A helical minibinder against a wall-associated kinase 3-like protein

The surface we looked at belongs to a wall-associated kinase 3-like protein from Zymobacter palmae. It is a stretch of β-strands bearing hydrophobic side chains, bordered by loops rich in acidic residues. Every structure and effect described here came from a structural model and, however plausible, remains an untested prediction.

Target sequence: MQDIHRFEATSVSCFSENGVDIIGLSDDDQEPEHFVVLMQMREDGIPGEQSIEMQTEATGRPVTEGFTAVRLARHHMEVALTEKWQELLGYGTIEVTLPERHEHQLLAQYLHLCLDNTAIELTIDN

Starting binder, 94 residues: SEEVEKELLEELRELVEEARELLEEEEVDEEDAKKWKKKYEEFLKDAKENLDKKPKLARAIARINAIARVIGNMDPLALLRLVATNYKEFVKEN

Here is the predicted structure of the unmutated complex.
Amino acid sequence: MQDIHRFEATSVSCFSENGVDIIGLSDDDQEPEHFVVLMQMREDGIPGEQSIEMQTEATGRPVTEGFTAVRLARHHMEVALTEKWQELLGYGTIEVTLPERHEHQLLAQYLHLCLDNTAIELTIDN
Amino acid sequence: SEEVEKELLEELRELVEEARELLEEEEVDEEDAKKWKKKYEEFLKDAKENLDKKPKLARAIARINAIARVIGNMDPLALLRLVATNYKEFVKEN
Repeated sequence: MQDIHRFEATSVSCFSENGVDIIGLSDDDQEPEHFVVLMQMREDGIPGEQSIEMQTEATGRPVTEGFTAVRLARHHMEVALTEKWQELLGYGTIEVTLPERHEHQLLAQYLHLCLDNTAIELTIDN
Repeated sequence: SEEVEKELLEELRELVEEARELLEEEEVDEEDAKKWKKKYEEFLKDAKENLDKKPKLARAIARINAIARVIGNMDPLALLRLVATNYKEFVKEN
């Protein structure tokens, strides 16, 4: 019953910098109109605390409590938004079509790296 | 070391304030955005030499660099908007 925001990614990026793990999907590697960045910031100084952030073209800034679930399928990735962001944006799911060639195993590994041991539900299809 | 850290945080605060002031203009002058970008790039160069001692600053920089990398273009105005938006919470705390 949810509206879906769909776009086709031509760029899939997974990388780490200074203890932050990043997944980026965008429809252009120069001037994207649509994108999703998911980040595990790993707050230090507080044992076990983790900070999951999301930024899209629609949020305008990184947000916490942006999404509740991610599903990775062979040809697309779905991000289920929180009720707050569904109300603000007018859709409850971002569905990103993955390019025919991408590092699928690396993307799956980074989803585990970012989301394992968090409250966010991760489902990876075969 | 602690004095260098304080100087870096003040420099970042000044860069964020300048970016916000430029965005208050009806139209941001391209030359002003280029000059601002040059200052920001010099800050990043200086900050990299000290990041191992400032994990919160290093993570804030990593966030901005990650988003800029995903959107692909380090156009001066786009970068200026990104910095003005993404450092907001960090500047308030410091």

The binder laid its third helix across the strands. Its A66, I67, V70 and I71 covered a hydrophobic patch that included the target's F15, I22, F35, V37 and M39, while its R59 and R63 formed salt bridges with the target's D44 and E53. Each mutant was built on the best design so far, the reference, and compared with it.

The first mutant, L51F+A58Q+A66S+T85I, was expected to reduce affinity sharply. The model could not place it reliably, so there were no new contacts to inspect. Binder A66 had rested on the target's F15 and I22, where a hydroxyl may be unwelcome, but the other three changes could also have mattered.

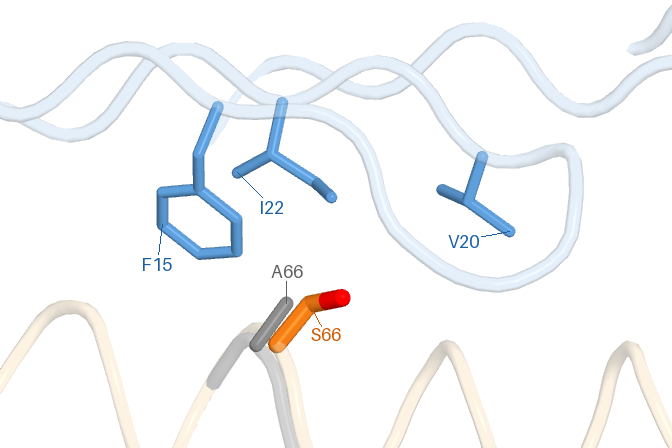
A66S beside target F15, V20 and I22, with the old side chain gray, the new one orange and target residues blue. Only one of the repeated predictions is pictured each time, with dashes for its possible hydrogen bonds; only those that persist from model to model count as bonds in the text.

With R59F+N73Q, predicted affinity fell steeply, again without a clear binding mode. Binder R59 had lain along the target's V20 and M41 and paired with D44, whereas N73 only grazed the target's Q30. Phenylalanine could keep greasy contacts but could not supply the charge.

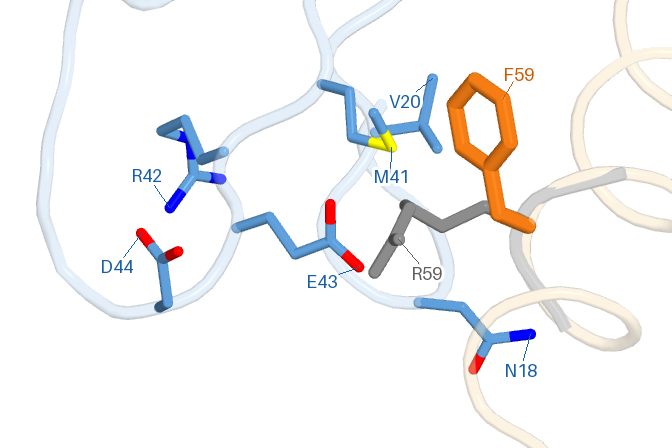
R59F near target V20, M41 and D44.

R59A+I67V lowered predicted affinity and left the docking uncertain. Both changes shortened a contacting side chain. Alanine gave up the reach and charge of R59, and valine trimmed a residue that had met the target's M39 and Q55.

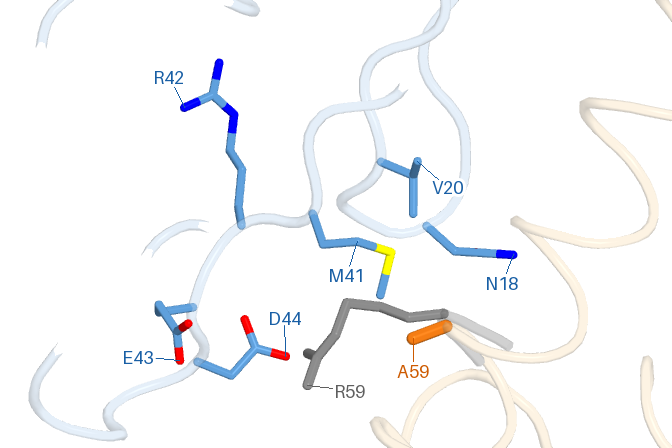
R59A with target V20, M41 and D44.

A large predicted loss followed A66L+I67L+R69I+V70S. These changes rebuilt the middle of the binding helix, which had covered the target's F15, I22, G24, V37 and M39. Leucine may have crowded position 66, or serine may have poorly suited the hydrophobic site of V70, but no dependable complex emerged to tell us.

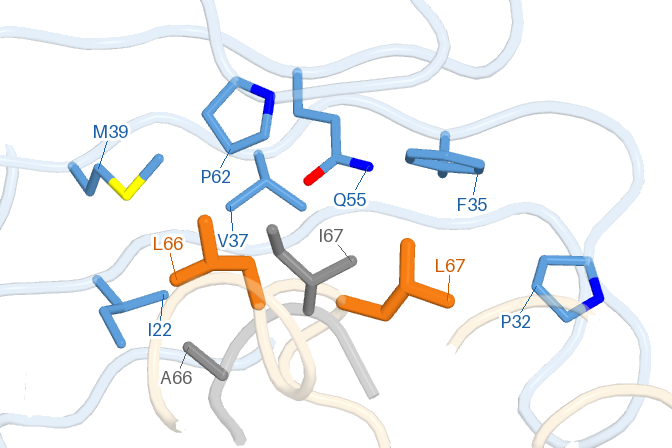
A66L and I67L among target I22, F35, V37, M39 and Q55.

I71Y+N73V was expected to reduce affinity. Binder I71 had nestled against the target's P32 and F35, and N73 sat in the loop just after the helix. A tyrosine ring may have been too bulky there, although the mutant's placement was too doubtful to confirm it.

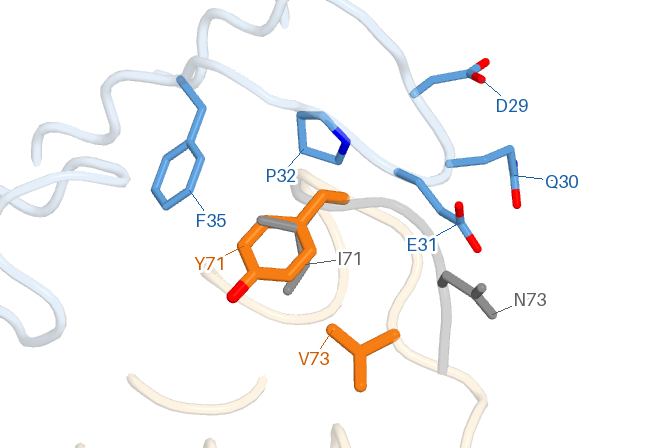
I71Y and N73V near target Q30, P32 and F35.

For R59K+A78V, predicted affinity rose greatly, and this mutant became the reference. Lysine only brushed the target's M41 and E43, giving up the salt bridge to D44, and V78 in the fourth helix made no lasting contact. Elsewhere, the backbone of binder A58 gained a hydrogen bond to target N18, binder V70 reached F15, and binder P55 left D44. The helix may have settled differently, but the contacts did not reveal which change was responsible. Evidently the D44 bridge was dispensable.

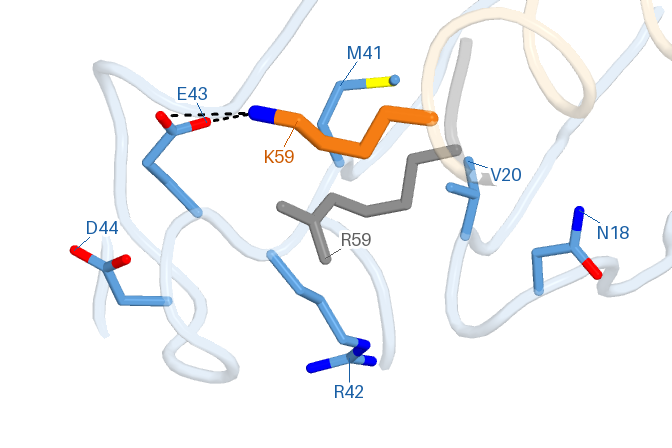
R59K beside target M41, E43 and D44.

Next came A62V+N73K, and predicted affinity fell. Valine added the target's N18 to the E17 and V20 contacts of alanine. Lysine formed a salt bridge with target D29, but the backbone hydrogen bond that N73 had made to it in the reference disappeared. Binder A58 also lost its hold on N18, so the new contacts apparently did not repay the old.

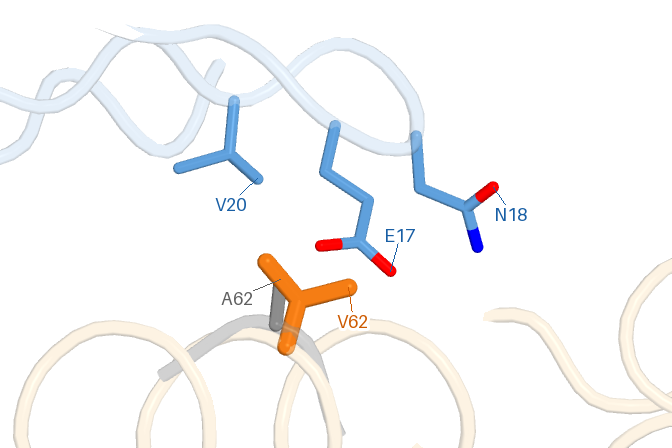
A62V with target E17, N18 and V20.

K53D+A62V was likewise expected to weaken binding. Binder position 53, in a loop, stayed clear of the target with either charge. V62 touched the target's N18 and V20, and A58 again came away from N18, suggesting that in this setting the larger valine displaced its neighbor.

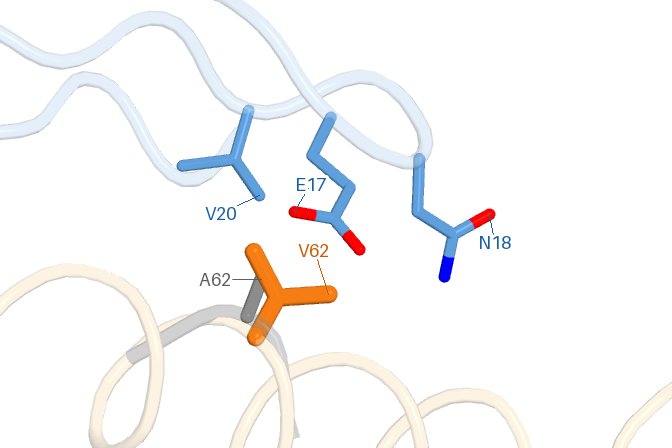
A62V facing target E17, N18 and V20.

L51A+I61V+A66L+R69Q brought a steep drop in predicted affinity, with no trustworthy arrangement of the two proteins. Binder L51 and I61 had been marginal contacts, but A66 and R69 both lay against the target's F15. Disturbing that pair seemed the likelier cause.

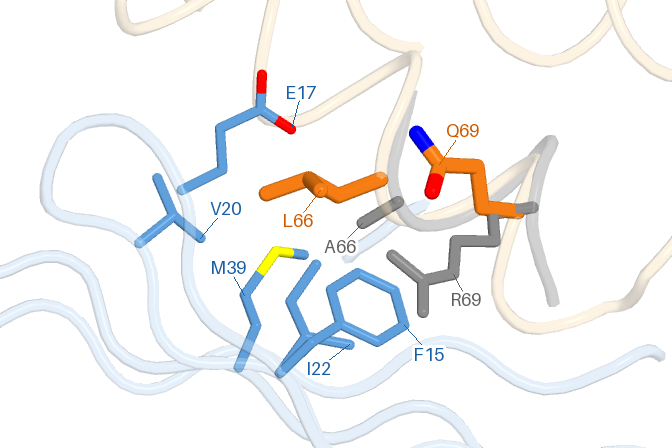
A66L and R69Q near target F15, E17 and I22.

Predicted affinity also fell heavily with K59L+I67Y+R69A+I71M, which the model could not dock convincingly. It removed two positive charges facing an acidic target and put a large ring where binder I67 had met the target's M39 and Q55. Either could have been costly, as could altering the contact of I71 with target P32 and F35.

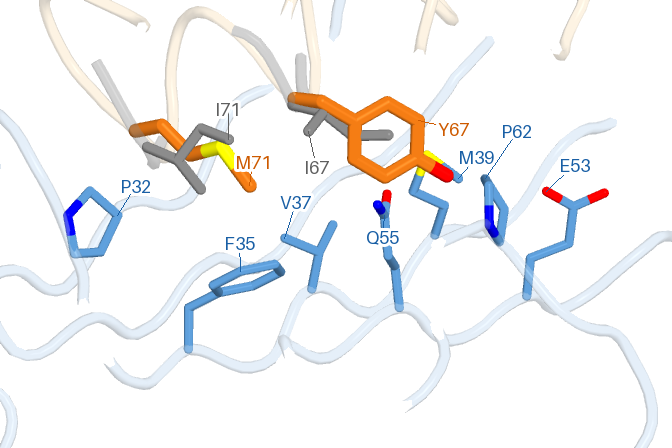
I71M and I67Y with target P32, F35, M39 and Q55.

A62V+I71S was expected to reduce affinity greatly. Serine kept the contact with target F35 but lost P32, and it found no hydrogen bond in exchange. Binder V70 traded F15 for F35, and with valine at 62 the hydrogen bond from A58 to target N18 was missing once more.

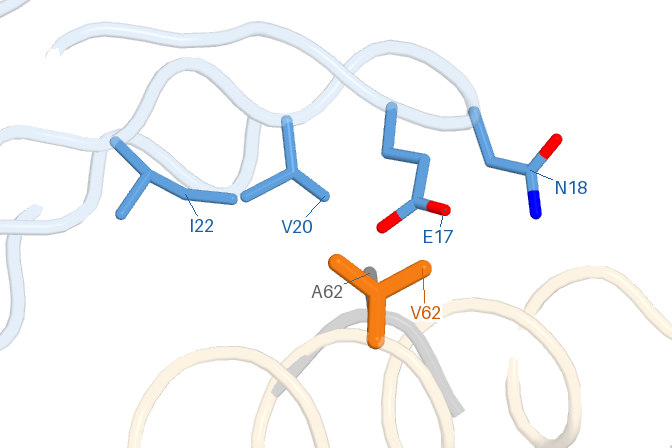
A62V among target E17, N18, V20 and I22.

K53D+A62V+I71S+D75S was expected to enhance affinity, and it became the reference. This time S71 hydrogen-bonded to the backbone of target D28 and leaned on D29, while S75, where aspartate had made no stable contact, paired backbone to backbone with Q30. Binder I67 gained the target's F35 and V37, and R69 formed a salt bridge with E17. In return, A66 left F15 and I22, and R63 left M39. V62 touched N18 and V20, and D53 remained uninvolved.

Three of these changes had already appeared in mutants with lower predicted affinity. Removing the negative charge at binder position 75 plausibly let that loop approach the target's acidic D28 to E31 stretch. D75S was never tried alone, however, so the gain belonged to the combination.

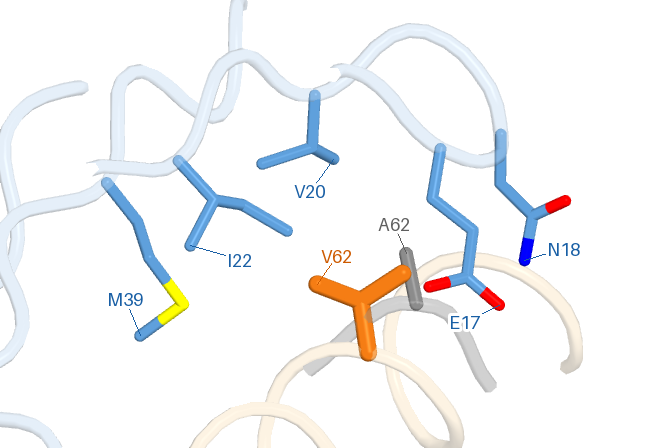
A62V shown with target E17, N18, V20, I22 and M39.

With S71R+G72R+N73T+N86K, predicted affinity plunged and no convincing complex remained. Positive charge might seem ideal beside an acidic loop, but binder S71 and N73 had been bonding to the target's backbone at D28 and D29. Two arginines may have obstructed that close approach. K86 also brought a like charge to a position that had touched target R61.

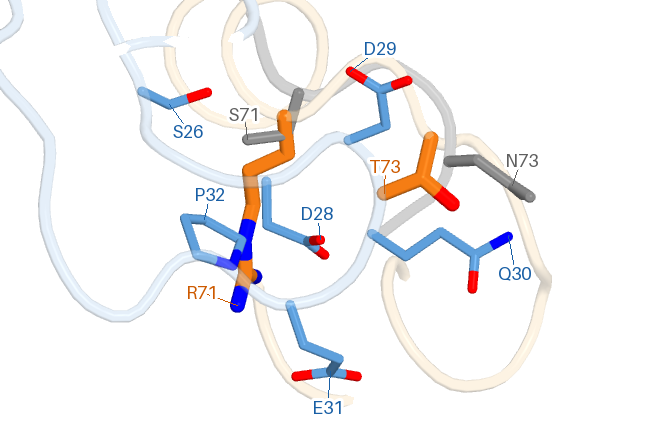
S71R and N73T beside target D28, D29 and Q30.

A58S+K59R lowered predicted affinity. Serine made a hydrogen bond to target N18, where alanine had simply rested. By now, though, binder K59 lay against V20 and M41 and bonded to the M41 backbone, and arginine kept only the V20 contact. Binder L82 also lost target F35. Lysine seemed the better fit, although the two changes were not separated.

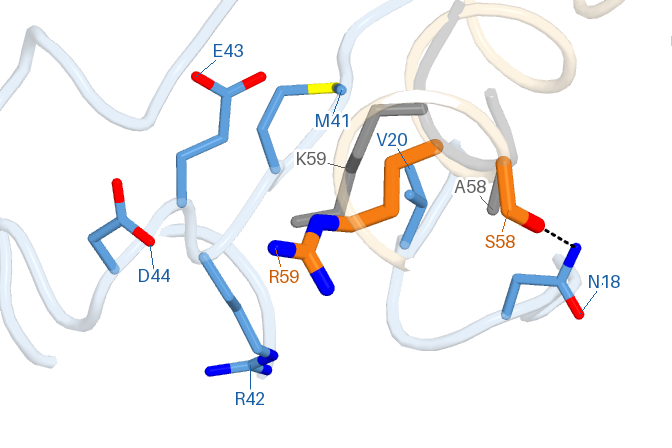
K59R and A58S near target N18, V20 and M41.

Predicted affinity rose with K56E+I67P, which was carried forward as the reference. Proline kept isoleucine's contacts with the target's F35 and V37 and added Q55. Binder R63 regained M39, V70 reached V37, and S71 added a hydrogen bond to the D29 backbone, while V70 lost a backbone bond to S11 and L82 left F35. Proline usually strains a helix, but here a compact ring or a slight bend may have improved the fit. E56 sat near the like charge of target E43, so its contacts offered no explanation for the gain.

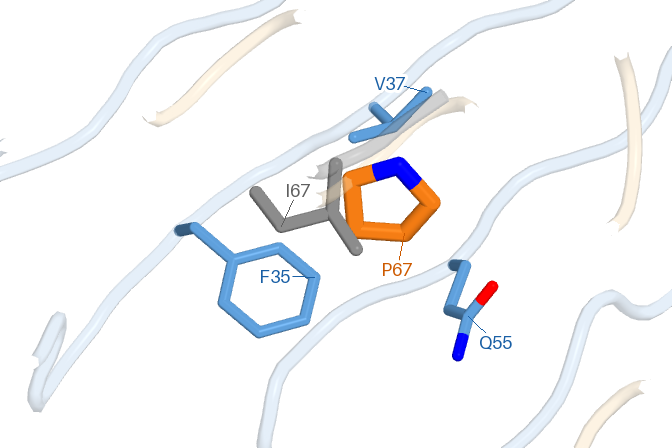
I67P against target F35, V37 and Q55.

R69Y+N86R was expected to reduce affinity severely, and its position on the target was unresolved. Tyrosine could not preserve the salt bridge from binder R69 to target E17. Arginine replaced an asparagine that had bonded to the target's Q55 and touched P62, and its length and charge may have clashed with nearby R61.

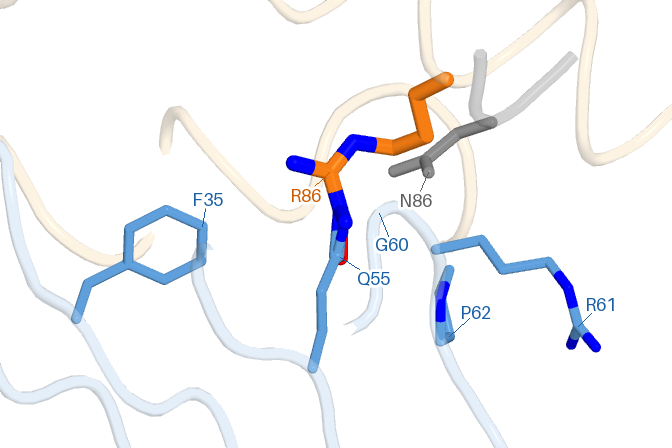
N86R near target Q55, R61 and P62.

R69I+S71G+N73R+S75T produced a large fall in predicted affinity. Isoleucine still touched target F15 but lost the E17 bridge, and glycine lost serine's hydrogen bonds to D28 and D29. R73 exchanged a backbone bond to D29 for a salt bridge, while T75 kept the bond to Q30. Binder P67 came away from F35 and V37, and R63 from M39. As with N73K, a new charge pair did not appear to make up for a looser fit.

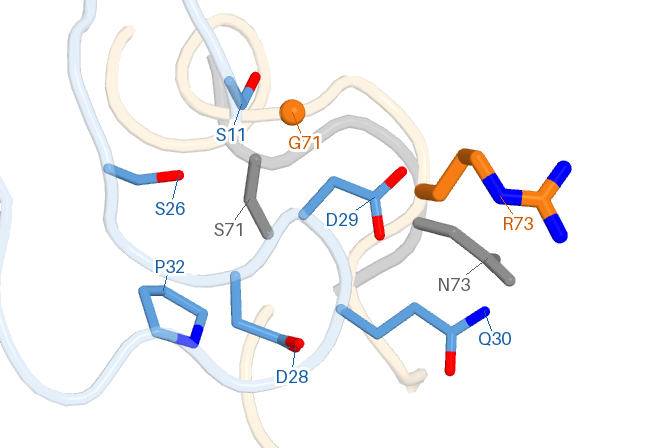
S71G and N73R with target S11, D28, D29 and Q30.

V62H+R69Y left predicted affinity essentially unchanged, so the reference stayed. Histidine traded the target's N18 for M41. Tyrosine lost the E17 bridge but spread across F15, I22, V37 and M39, and binder K48 paired with E17 instead. Binder L51 gained N18 as A58 lost it, and K59 lost V20 and its bond to M41. Gains and losses seemed to cancel. Since tyrosine was tolerated here, suspicion for the earlier R69Y+N86R result shifted toward N86R.

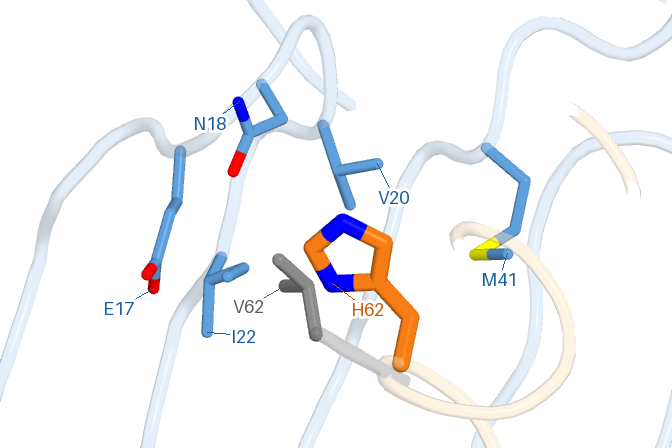
V62H beside target E17, V20 and M41.

With R63K+R69Y+N73T+E89D, predicted affinity dropped sharply and the model found no reliable way to dock the binder. Binder R63 had touched the target's M39, M41 and P62 while pairing with E53, and E89 had lain against R61. Both replacements kept the charge but shortened the reach. That may have mattered, as may the changes at the E17 and D29 contacts.

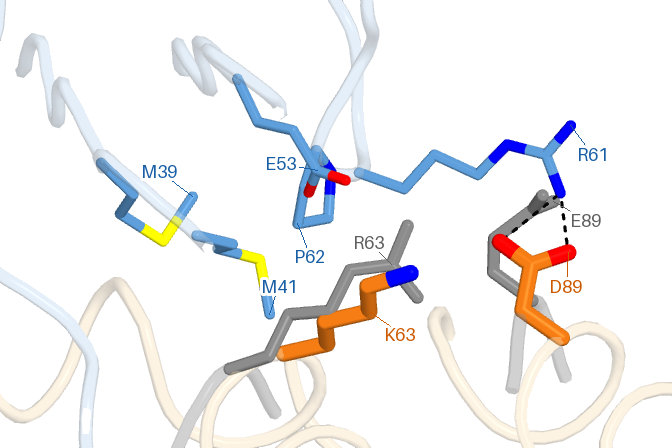
R63K and E89D with target M39, M41, E53, R61 and P62.

The best design overall was therefore the reference established by K56E+I67P. Relative to the start it carried K53D+K56E+R59K+A62V+I67P+I71S+D75S+A78V, with a confidently modelled interface and much higher predicted affinity.

Final binder: SEEVEKELLEELRELVEEARELLEEEEVDEEDAKKWKKKYEEFLKDAKENLDDKPELAKAIVRINAPARVSGNMSPLVLLRLVATNYKEFVKEN

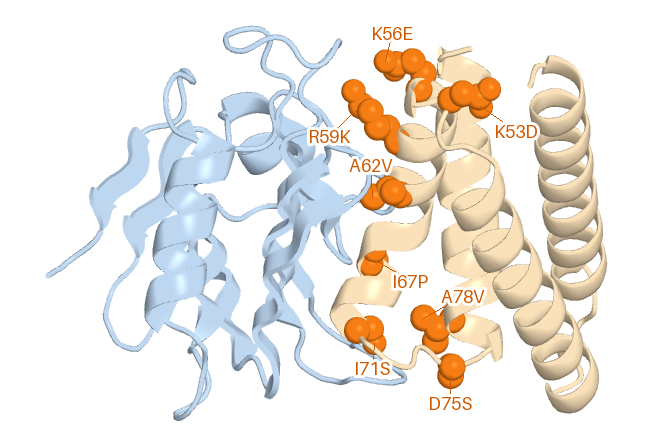
The whole final complex, with the target pale blue, the binder pale orange and side chains that differ from the start as orange spheres.

So what did this target want? The predictions favored compact nonpolar side chains over its strands, with binder P67 and V70 covering the target's F35, V37 and G24, and A58 and V62 near N18 and V20. Around these they favored long, basic residues whose stems also made contact: K59 reaching the backbone of target M41 and R42, R63 pairing with E53, and R69 lying on F15 while pairing with E17. Tyrosine could stand in at 69, but did so only alongside H62.

At the target's acidic loop, the predictions favored small, uncharged polar residues and backbone hydrogen bonds, with binder S71 and residues 73 to 75 running along D28 to Q30. Serine at 71 and valine at 62 appeared in an improved design only once S75 was present. From the fourth helix, V78 met target E31, N86 bonded to Q55, and E89 lay against R61.

The predictions argued against long positive side chains at binder positions 71 to 73 and 86, enlarging A66, tyrosine at 67 or 71, and removing the charge at 59. Those warnings all came from combined changes, so none was established for a single residue. Overall, the model favored a close fit and backbone pairing over simply adding salt bridges to an acidic surface.